Changing an antibody Fv against a Ferrimonas DUF3718 protein

The target is a DUF3718 domain-containing protein from Ferrimonas, possibly a single domain of it: MKTLLLASAVLMTTTVGATEFVAADNSRETKLCMAAATANTLQMNVAIDRSGYKLQSIARGIACNDEPINFFAARYNDDQRVVDRLNRHSRTKAKVNITDLARNENKTIIIGGSAVQ

The starting Fv, numbered sequentially along each chain, is: VH: QVQLVQSGAEVKKPGSSVKVSCKASGGTFGFRRFSWVRQAPGQGLEWMGWILTGAGTTNYAQKFQGRVIITADESSNTAYMELNSLKSEDTAVYYCAKHASPSDLGDDPNAFLIIAIWGQGTMVTVSS VL: DIVLTQTPLSLPVSLGDQASISCRSSQSLLAKIANLLFHWYLQKPGQSPKLLIYKASNRASGVPDRFSGSGSGTDFTLKISRVEAEDLGVYFCSQPSLGLTYTFGAGTKLELK

Predicted complex (target, then binder):
């Protein structure tokens, strides 16, 4: 029975405020995107270290939900240090909009990460 | 508004290959996701795979793994689908289709999940 | 792969009728996640498919309000309150896996009696 639970039993979910983030798969790119949306600085450092990618490769080469990871982090992560670190190594700087009310709505966001081959 | 224009109809022999193009115009460029979907005469829709442009990442339906190659040329905003080792059952209309972007749906982060804009289709006929 | 079972496969109607089309997904997800992944397409005769309803219940741009979608978990329904001639064609449901592999239902042909 190939189930299966396919997505259910192995779903990685993280809640920040009223927003629930659901990993689409177990790839290291998706794990980096989950951290970009939800991690504090220490957790992000661990995620980067475990990925096997260099930070510049992440900042320039990872897309989250079809946008660059630094823009994705700027949209969802309230730890500005994570956003600033990704911005420093990116080709284009993302601006953080503190007045973005998207985080105040009950939302489920499915996260899918991809990398340049 | 994005428009997708595909290459013209093709007639192929069994065992050969076909490469269909899909030119995107009228929208922003960058990370974009394009699917290829085919429809045999009188039949339903069958997803073949997608590419994320910019990243170059692909995902193929298991049925087509090993026979399909999806590529993109960023400079011409054109996606391609190549299907190898053609058989008569590969006779179909082949569609390219663009997934939505967050900006298309009011900054919806789940837009990438939605196949939104379809090309006109390309008929590929495989016959002896 | 996900199997999407549409019923009926053919739906003959008169203009002005109400129509209801069902799609059942083999994918067992929490309802809120399943609904985010679920979409309806209409292919009119001789045309490419077009997005009709996204995320189970949201009408695409330009879609009249006589179309409504609903769903819970594995069971999804498309309703047309009063069928018009422009509504004739084949309706397809679609729901990707979380790994972003896509499947379509076999289609429901809405046609005149």
């Amino acid at each position: 029975m190939k189930t299966l639970l396919l997505a259910s039993a192995v779903l990685m979910t993280t809640t920040v405020g009223a927003t629930e983030f659901v990993a689409a798969d177990n790839s290291r790119e998706t794990k980096l995107c989950m951290a970009a949306a939800t991690a504090n600085t220490l957790q992000m450092n661990v995620a980067i270290d475990r990925s096997g990618y260099k930070l510049q490769s992440i900042a320039r080469g990872i897309a989250c939900n079809d946008e660059p990871i630094n823009f994705f982090a700027a949209r969802y992560n309230d730890d500005q240090r994570v956003v600033d670190r990704l911005n420093r190594h990116s080709r284009t700087k993302a601006k953080v909009n503190i007045t973005d009310l998207a985080r105040n709505e009950n939302k489920t966001i499915i996260i899918g990460g991809s990398a340049v081959q | 508004q994005v428009q997708l224009v595909q290459s013209g109809a093709e007639v192929k022999k069994p065992g050969s290959s076909v490469k269909v193009s899909c030119k995107a115009s009228g929208g922003t460029f960058g990370f974009r996701r394009f699917s290829w979907v085919r429809q045999a005469p009188g039949q339903g829709l069958e997803w073949m795979g997608w590419i994320l442009t910019g990243a170059g990442t692909t995902n193929y339906a298991q049925k087509f793994q090993g026979r399909v190659i999806i590529t993109a040329d960023e400079s011409s905003n054109t996606a391609y689908m190549e299907l190898n080792s053609l058989k008569s059952e590969d006779t179909a209309v082949y569609y390219c289709a663009k997934h939505a972007s967050p900006s298309d749906l009011g900054d919806d982060p789940n837009a990438f999940l939605i196949i939104a804009i379809w090309g006109q289709g390309t008929m590929v006929t495989v016959s002896s | 792969d996900i199997v999407l079972t549409q019923t009926p496969l053919s739906l003959p109607v008169s203009l002005g009728d109400q129509a209801s089309i069902s799609c059942r997904s083999s994918q067992s997800l929490l309802a809120k996640i399943a609904n985010l992944l679920f979409h309806w397409y209409l292919q009119k005769p001789g045309q490419s498919p077009k997005l009709l309803i996204y995320k189970a219940s949201n009408r695409a741009s330009g879609v009249p309000d006589r179309f409504s979608g609903s769903g819970s978990g594995t069971d999804f329904t498309l309703k047309i309150s009063r069928v018009e001639a422009e509504d004739l064609g084949v309706y397809f449901c679609s729901q990707p896996s979380l790994g972003l592999t896509y499947t379509f239902g076999a289609g429901t042909k809405l046609e005149l009696k």

All structures and binding effects here are model predictions, and experiments might show otherwise.

The first design combines VH R33->H with VL L36->F. Computed binding stays about level. VH R33 forms a salt bridge with target D66, whereas the shorter, mostly neutral histidine only grazes target N65, and VH L52 and F112 also leave D66. VL L36 lies against target T108 and I110, but phenylalanine keeps only T108. New contacts may offset these losses, among them a hydrogen bond from VL K32 to target T108. The starting Fv remains the parent sequence.

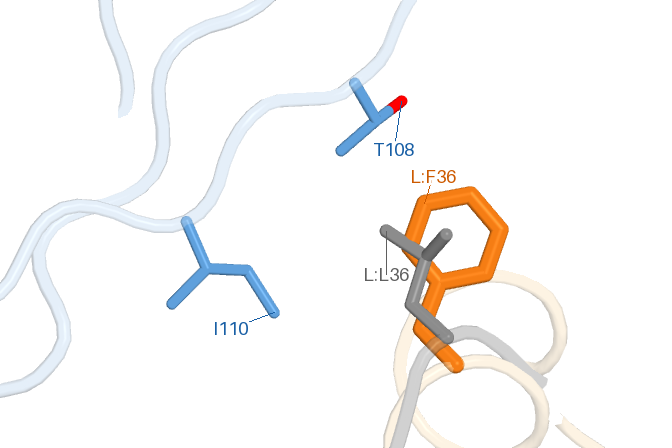
VL L36->F is shown near target T108 and I110, with the old side chain gray, the new one orange and target residues blue. Here and below, any dashes link polar atoms that lie close in one sampled model; the text counts only contacts that most of the models share.

The second design makes VH F112->Y and VH L113->I, neighbors in CDR-H3. By the model, it is more likely to bind. Phenylalanine rests against target N65, D66, I110 and G112. Tyrosine keeps the first two and hydrogen bonds to the backbone of I110, in a target strand. Isoleucine covers target I110 as leucine does, while VL L98 loses target L11. The added hydrogen bond could contribute, but the two changes are not separated. Both enter the parent sequence.

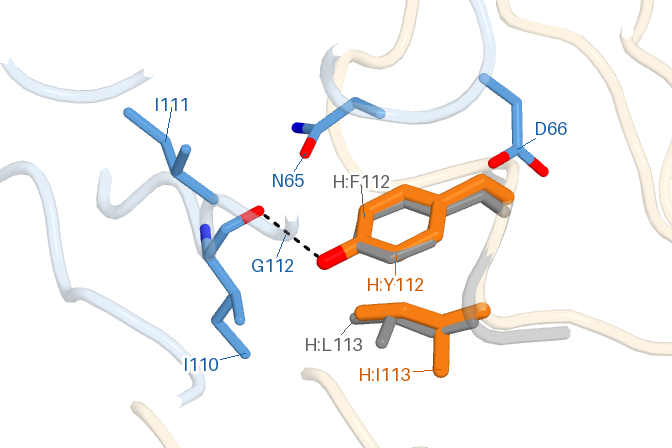
VH F112->Y and L113->I are shown with target N65, D66, I110 and G112.

Next, VL L36->F is made alone on this new parent sequence. Computed binding goes down. The CDR-L1 residue again keeps target T108 and loses I110, and the contacts gained by VH Y112 with target I110 and by VL L98 with target L11 do not make up the difference. A flexible leucine probably fits this stretch of strand better than a rigid ring. Leucine stays.

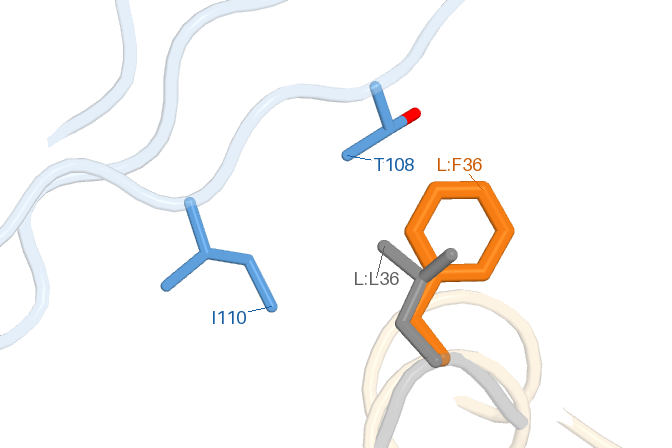
VL L36->F is drawn beside target T108 and I110.

The fourth design pairs VH P102->L with VL K32->R. The model rates it more likely to bind. The CDR-H3 proline has no lasting contact with the target, while leucine reaches R75 in a target helix, perhaps lying along the aliphatic part of that side chain. In CDR-L1, arginine preserves the salt bridge that lysine makes with target E20. VH Y112 also gains a hydrogen bond to target N65. Either change could be responsible, and both are carried forward.

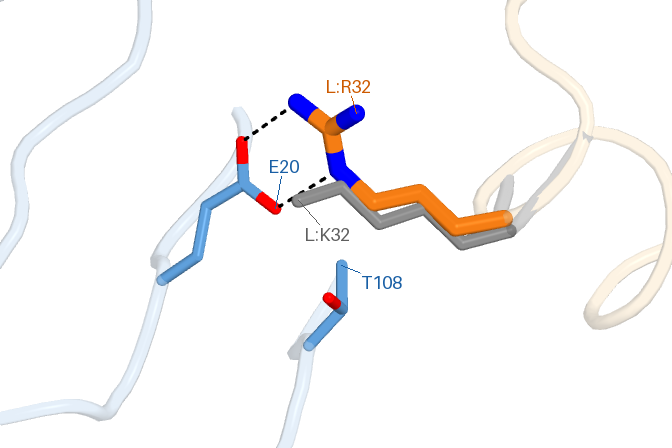
VL K32->R is shown with target E20 and T108.

With VH Y112->L, computed binding drops sharply. Leucine still touches target N65 and D66, but it cannot make tyrosine's hydrogen bonds to N65 and the I110 backbone. The change removes a hydroxyl and an aromatic ring at once, so either could account for the drop. Hydrophobic contact with that target loop is apparently not enough in itself. The parent sequence keeps tyrosine.

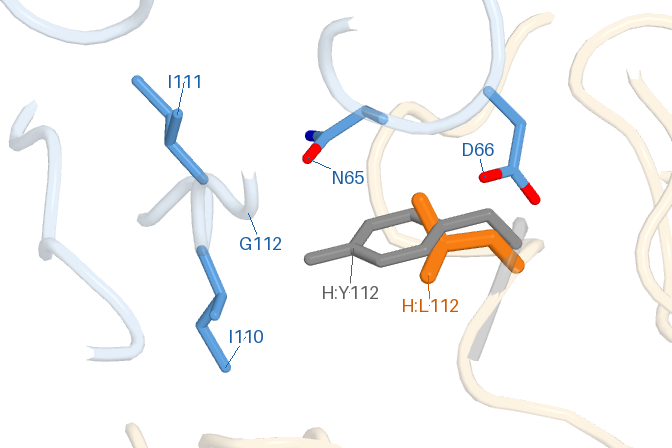
VH Y112->L is shown among target N65, D66, I110 and G112.

The sixth design carries VL L36->W and is much less likely to bind, by the model. Like phenylalanine, tryptophan holds on to target T108 but gives up the contact that leucine has with I110. The larger ring carries the larger penalty, which suggests that space is limited here, although the contacts alone do not explain the difference. The change is dropped.

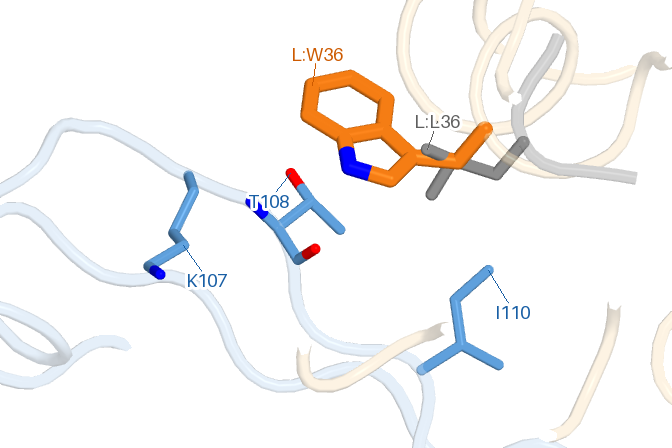
VL L36->W is drawn with target K107, T108 and I110.

In CDR-H2, the next design makes VH A55->L. Computed binding goes up. Alanine touches target V116 and shares a backbone hydrogen bond with target Q117. Leucine retains both and extends to target G61, I62 and A63, where a helix gives way to a strand. These residues offer a largely nonpolar surface, and the longer side chain probably buries what a methyl group leaves uncovered. As the only change, it can take the credit, and it joins the parent sequence.

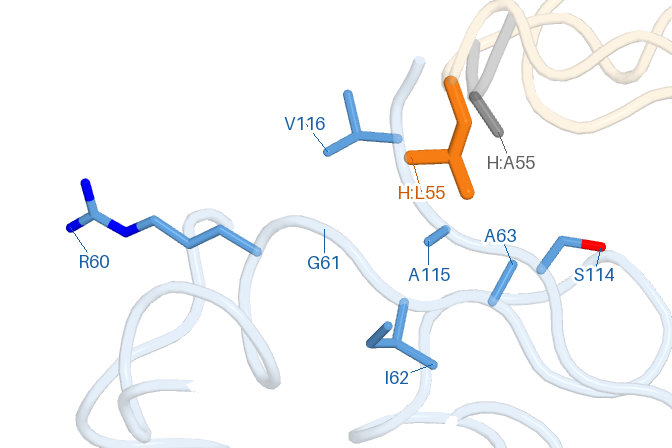
VH A55->L is shown with target G61, I62, A63 and V116.

VH N110->R and VL L98->F come together in the eighth design. Computed binding falls steeply. The CDR-H3 asparagine hydrogen bonds to the backbone of target T108 and I110, a role that suits its short amide. Arginine keeps the T108 bond and leans on target I109, but loses the bond to I110. In CDR-L3, phenylalanine preserves leucine's contacts with target A24 and I110 and adds L11. The lost backbone bond is a plausible cause, though crowding by the ring cannot be excluded. Neither change is kept.

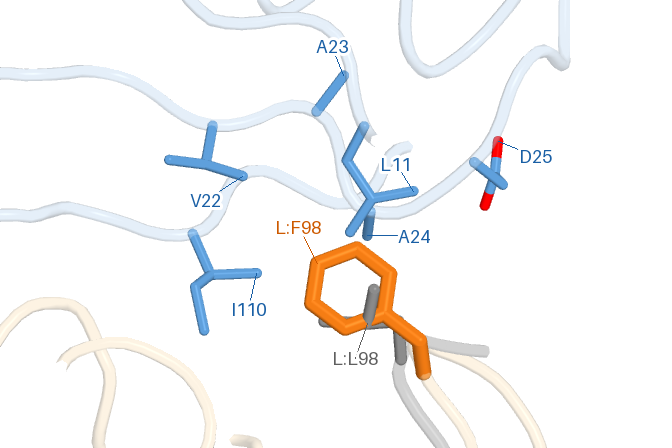
VL L98->F is shown near target L11, A24 and I110.

The ninth design removes a CDR-L1 side chain through VL L37->G. Computed binding hardly moves. Leucine rests on target I110, glycine makes no persistent contact, and VL L98 slips off I110 as well. Meanwhile, VL G99 gains a backbone hydrogen bond with target A24. That bond may compensate, or the leucine may contribute little to begin with. The parent sequence is unchanged.

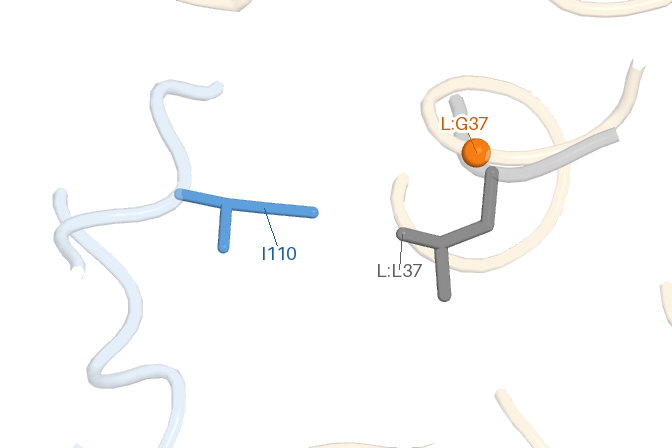
VL L37->G is drawn next to target I110.

The tenth design changes two CDR-H2 residues, VH L52->W and VH T57->S. The model finds it far less likely to bind. Leucine touches only target D66, while tryptophan spreads over target A63, D66, E67 and P68. At the same time, VH R33 trades its salt bridge with D66 for a hydrogen bond to the target N65 backbone, and VH F31 loses A63. Serine merely brushes the region where threonine lies against target S114 and bonds to the A115 backbone. The big ring may displace its neighbors, but the weakened hold at VH 57 could matter too. Both changes are discarded.

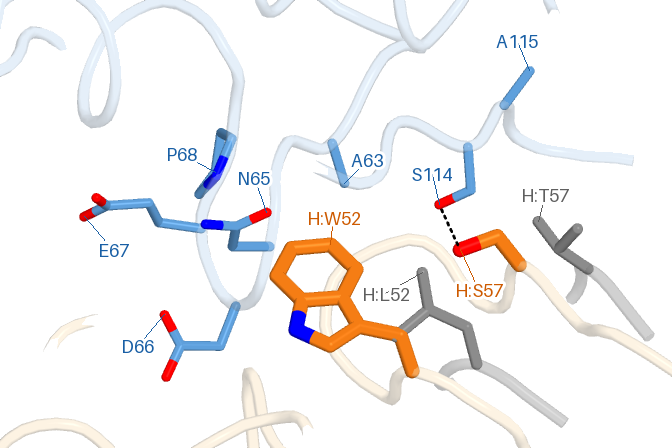
VH L52->W and T57->S are shown with target A63, D66, E67, P68, S114 and A115.

For VH Y112->F together with VL L30->K, computed binding is essentially unchanged. Phenylalanine stays against target N65 and D66 but lacks the hydrogen bonds that tyrosine now makes to N65 and the backbone of target I110 and G112. VL L30 only skims target L4, lysine finds no stable partner, and VL R32 gains a hydrogen bond to target T108. Set beside the leucine result at VH 112, this suggests that the ring matters more than the hydroxyl, though the VL change could mask a cost. The parent sequence stands.

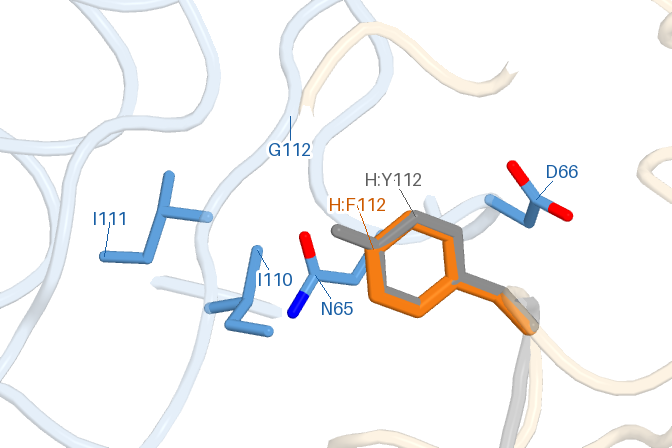
VH Y112->F is shown with target N65, D66, I110 and G112.

VL L37->I also leaves the design about as likely to bind, by the model. Isoleucine branches closer to the backbone and makes only glancing contact with target I110, which leucine meets fully. Since glycine is tolerated here too, this contact appears dispensable. Leucine is retained.

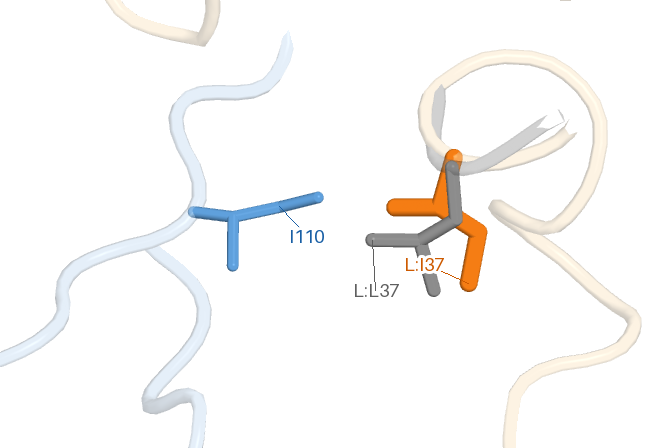
VL L37->I is drawn beside target I110.

The thirteenth design makes VL R32->N, and computed binding holds steady. The salt bridge with target E20 gives way to a hydrogen bond with target T108, while VH Y112 loses its bond to target N65. A positive charge thus seems optional at VL 32, perhaps because a polar side chain has another partner within reach. Arginine stays in the parent sequence.

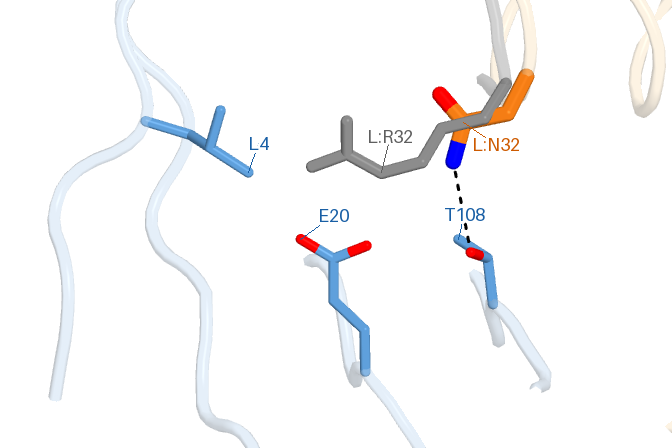
VL R32->N is shown with target L4, E20 and T108.

The next design combines VH L52->Y with VH Y112->N. Computed binding goes down a long way. At VH 52, tyrosine keeps leucine's contact with target D66 and adds hydrogen bonds to the backbone of D66 and E67. At VH 112, asparagine retains only D66, losing the bonds to target N65, I110 and G112. VH L55 also loses target G61 and Q117, and VH P109 its backbone bond to N65. Removal of the ring at VH 112 fits the earlier leucine result, but bulk at VH 52 may share the blame. Neither change goes forward.

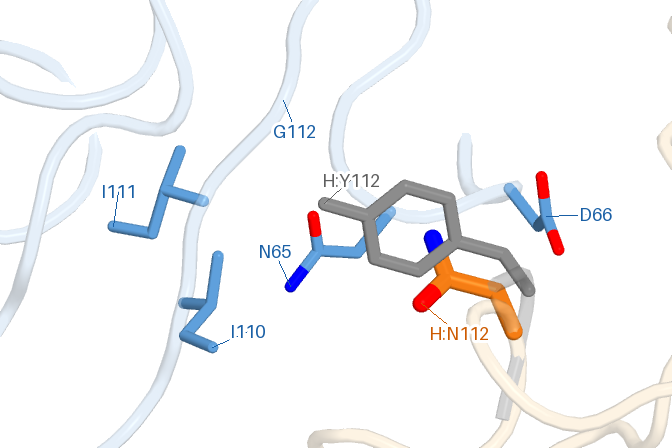
VH Y112->N is shown among target N65, D66, I110 and G112.

VL L98->E makes no clear difference to computed binding. The CDR-L3 leucine sits against target A24 and I110, whereas glutamate lies by target D25. Exchanging nonpolar contacts for a neighbor of like charge would normally be unfavorable, so the contacts do not explain this tolerance. The parent sequence keeps leucine.

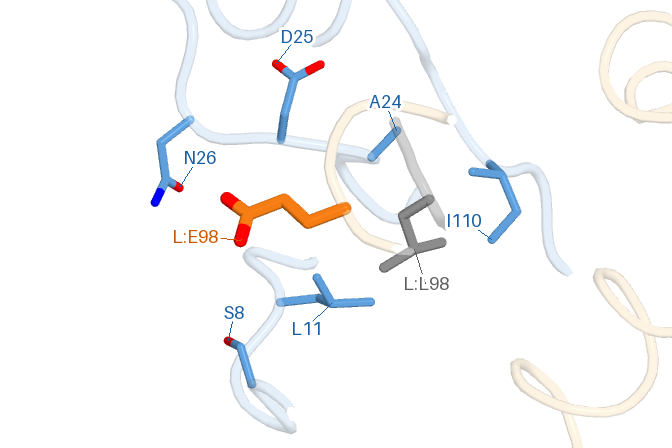
VL L98->E is drawn near target A24, D25 and I110.

With VH R33->S and VH L55->D, the design is far less likely to bind, by the model. Neither new residue can be placed reliably, so any explanation rests on the old contacts. Serine cannot reproduce arginine's salt bridge with target D66, and aspartate would bring a charge to the nonpolar patch around target I62, A63 and V116. The first design loses that salt bridge with little net effect, which casts suspicion on the aspartate without isolating it. Both changes are rejected.

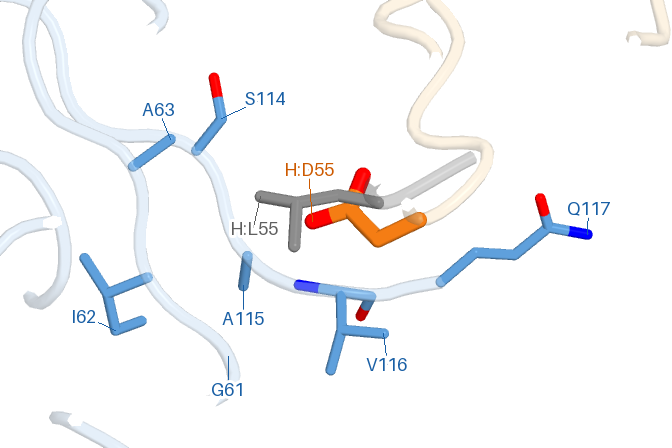
VH L55->D is laid onto the pose of the parent sequence, near target G61, I62, A63 and V116.

The best design overall is the seventh, which carries VH A55->L, P102->L, F112->Y and L113->I, plus VL K32->R. Its computed binding is far above that of the starting Fv, and the model is confident of its interface.

Its sequence is: VH: QVQLVQSGAEVKKPGSSVKVSCKASGGTFGFRRFSWVRQAPGQGLEWMGWILTGLGTTNYAQKFQGRVIITADESSNTAYMELNSLKSEDTAVYYCAKHASLSDLGDDPNAYIIIAIWGQGTMVTVSS VL: DIVLTQTPLSLPVSLGDQASISCRSSQSLLARIANLLFHWYLQKPGQSPKLLIYKASNRASGVPDRFSGSGSGTDFTLKISRVEAEDLGVYFCSQPSLGLTYTFGAGTKLELK

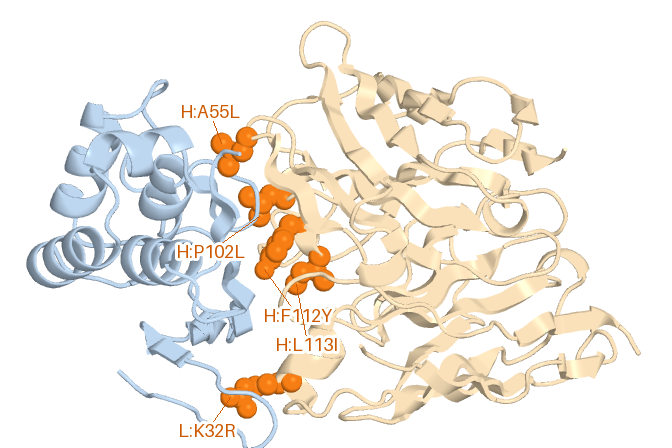
The whole final complex shows the target in pale blue and the binder in pale orange, with side chains that differ from the start as orange spheres.

Against this target, the predictions favor a binder that grips the strand from T108 to G112 and the loop at N65 and D66. They favor an aromatic ring at VH 112, leucine at VL 36 against target T108 and I110, and leucine at VH 55 across the nonpolar patch from target G61 to A63 and V116. Evidence from paired changes also supports VH N110 and T57, which bond to the target backbone, VH L52 and R33 around target D66, and hydrophobic VH L102 and I113 at target R75 and I110. VL 32 accepts a basic or neutral polar side chain, and VL 37 and 98 tolerate quite different residues.

The clearest things to avoid, by the model, are rings at VL 36 and loss of the ring at VH 112. Bulky aromatics at VH 52, arginine at VH 110 and an acid at VH 55 are also suspect, though each is tested only alongside another change.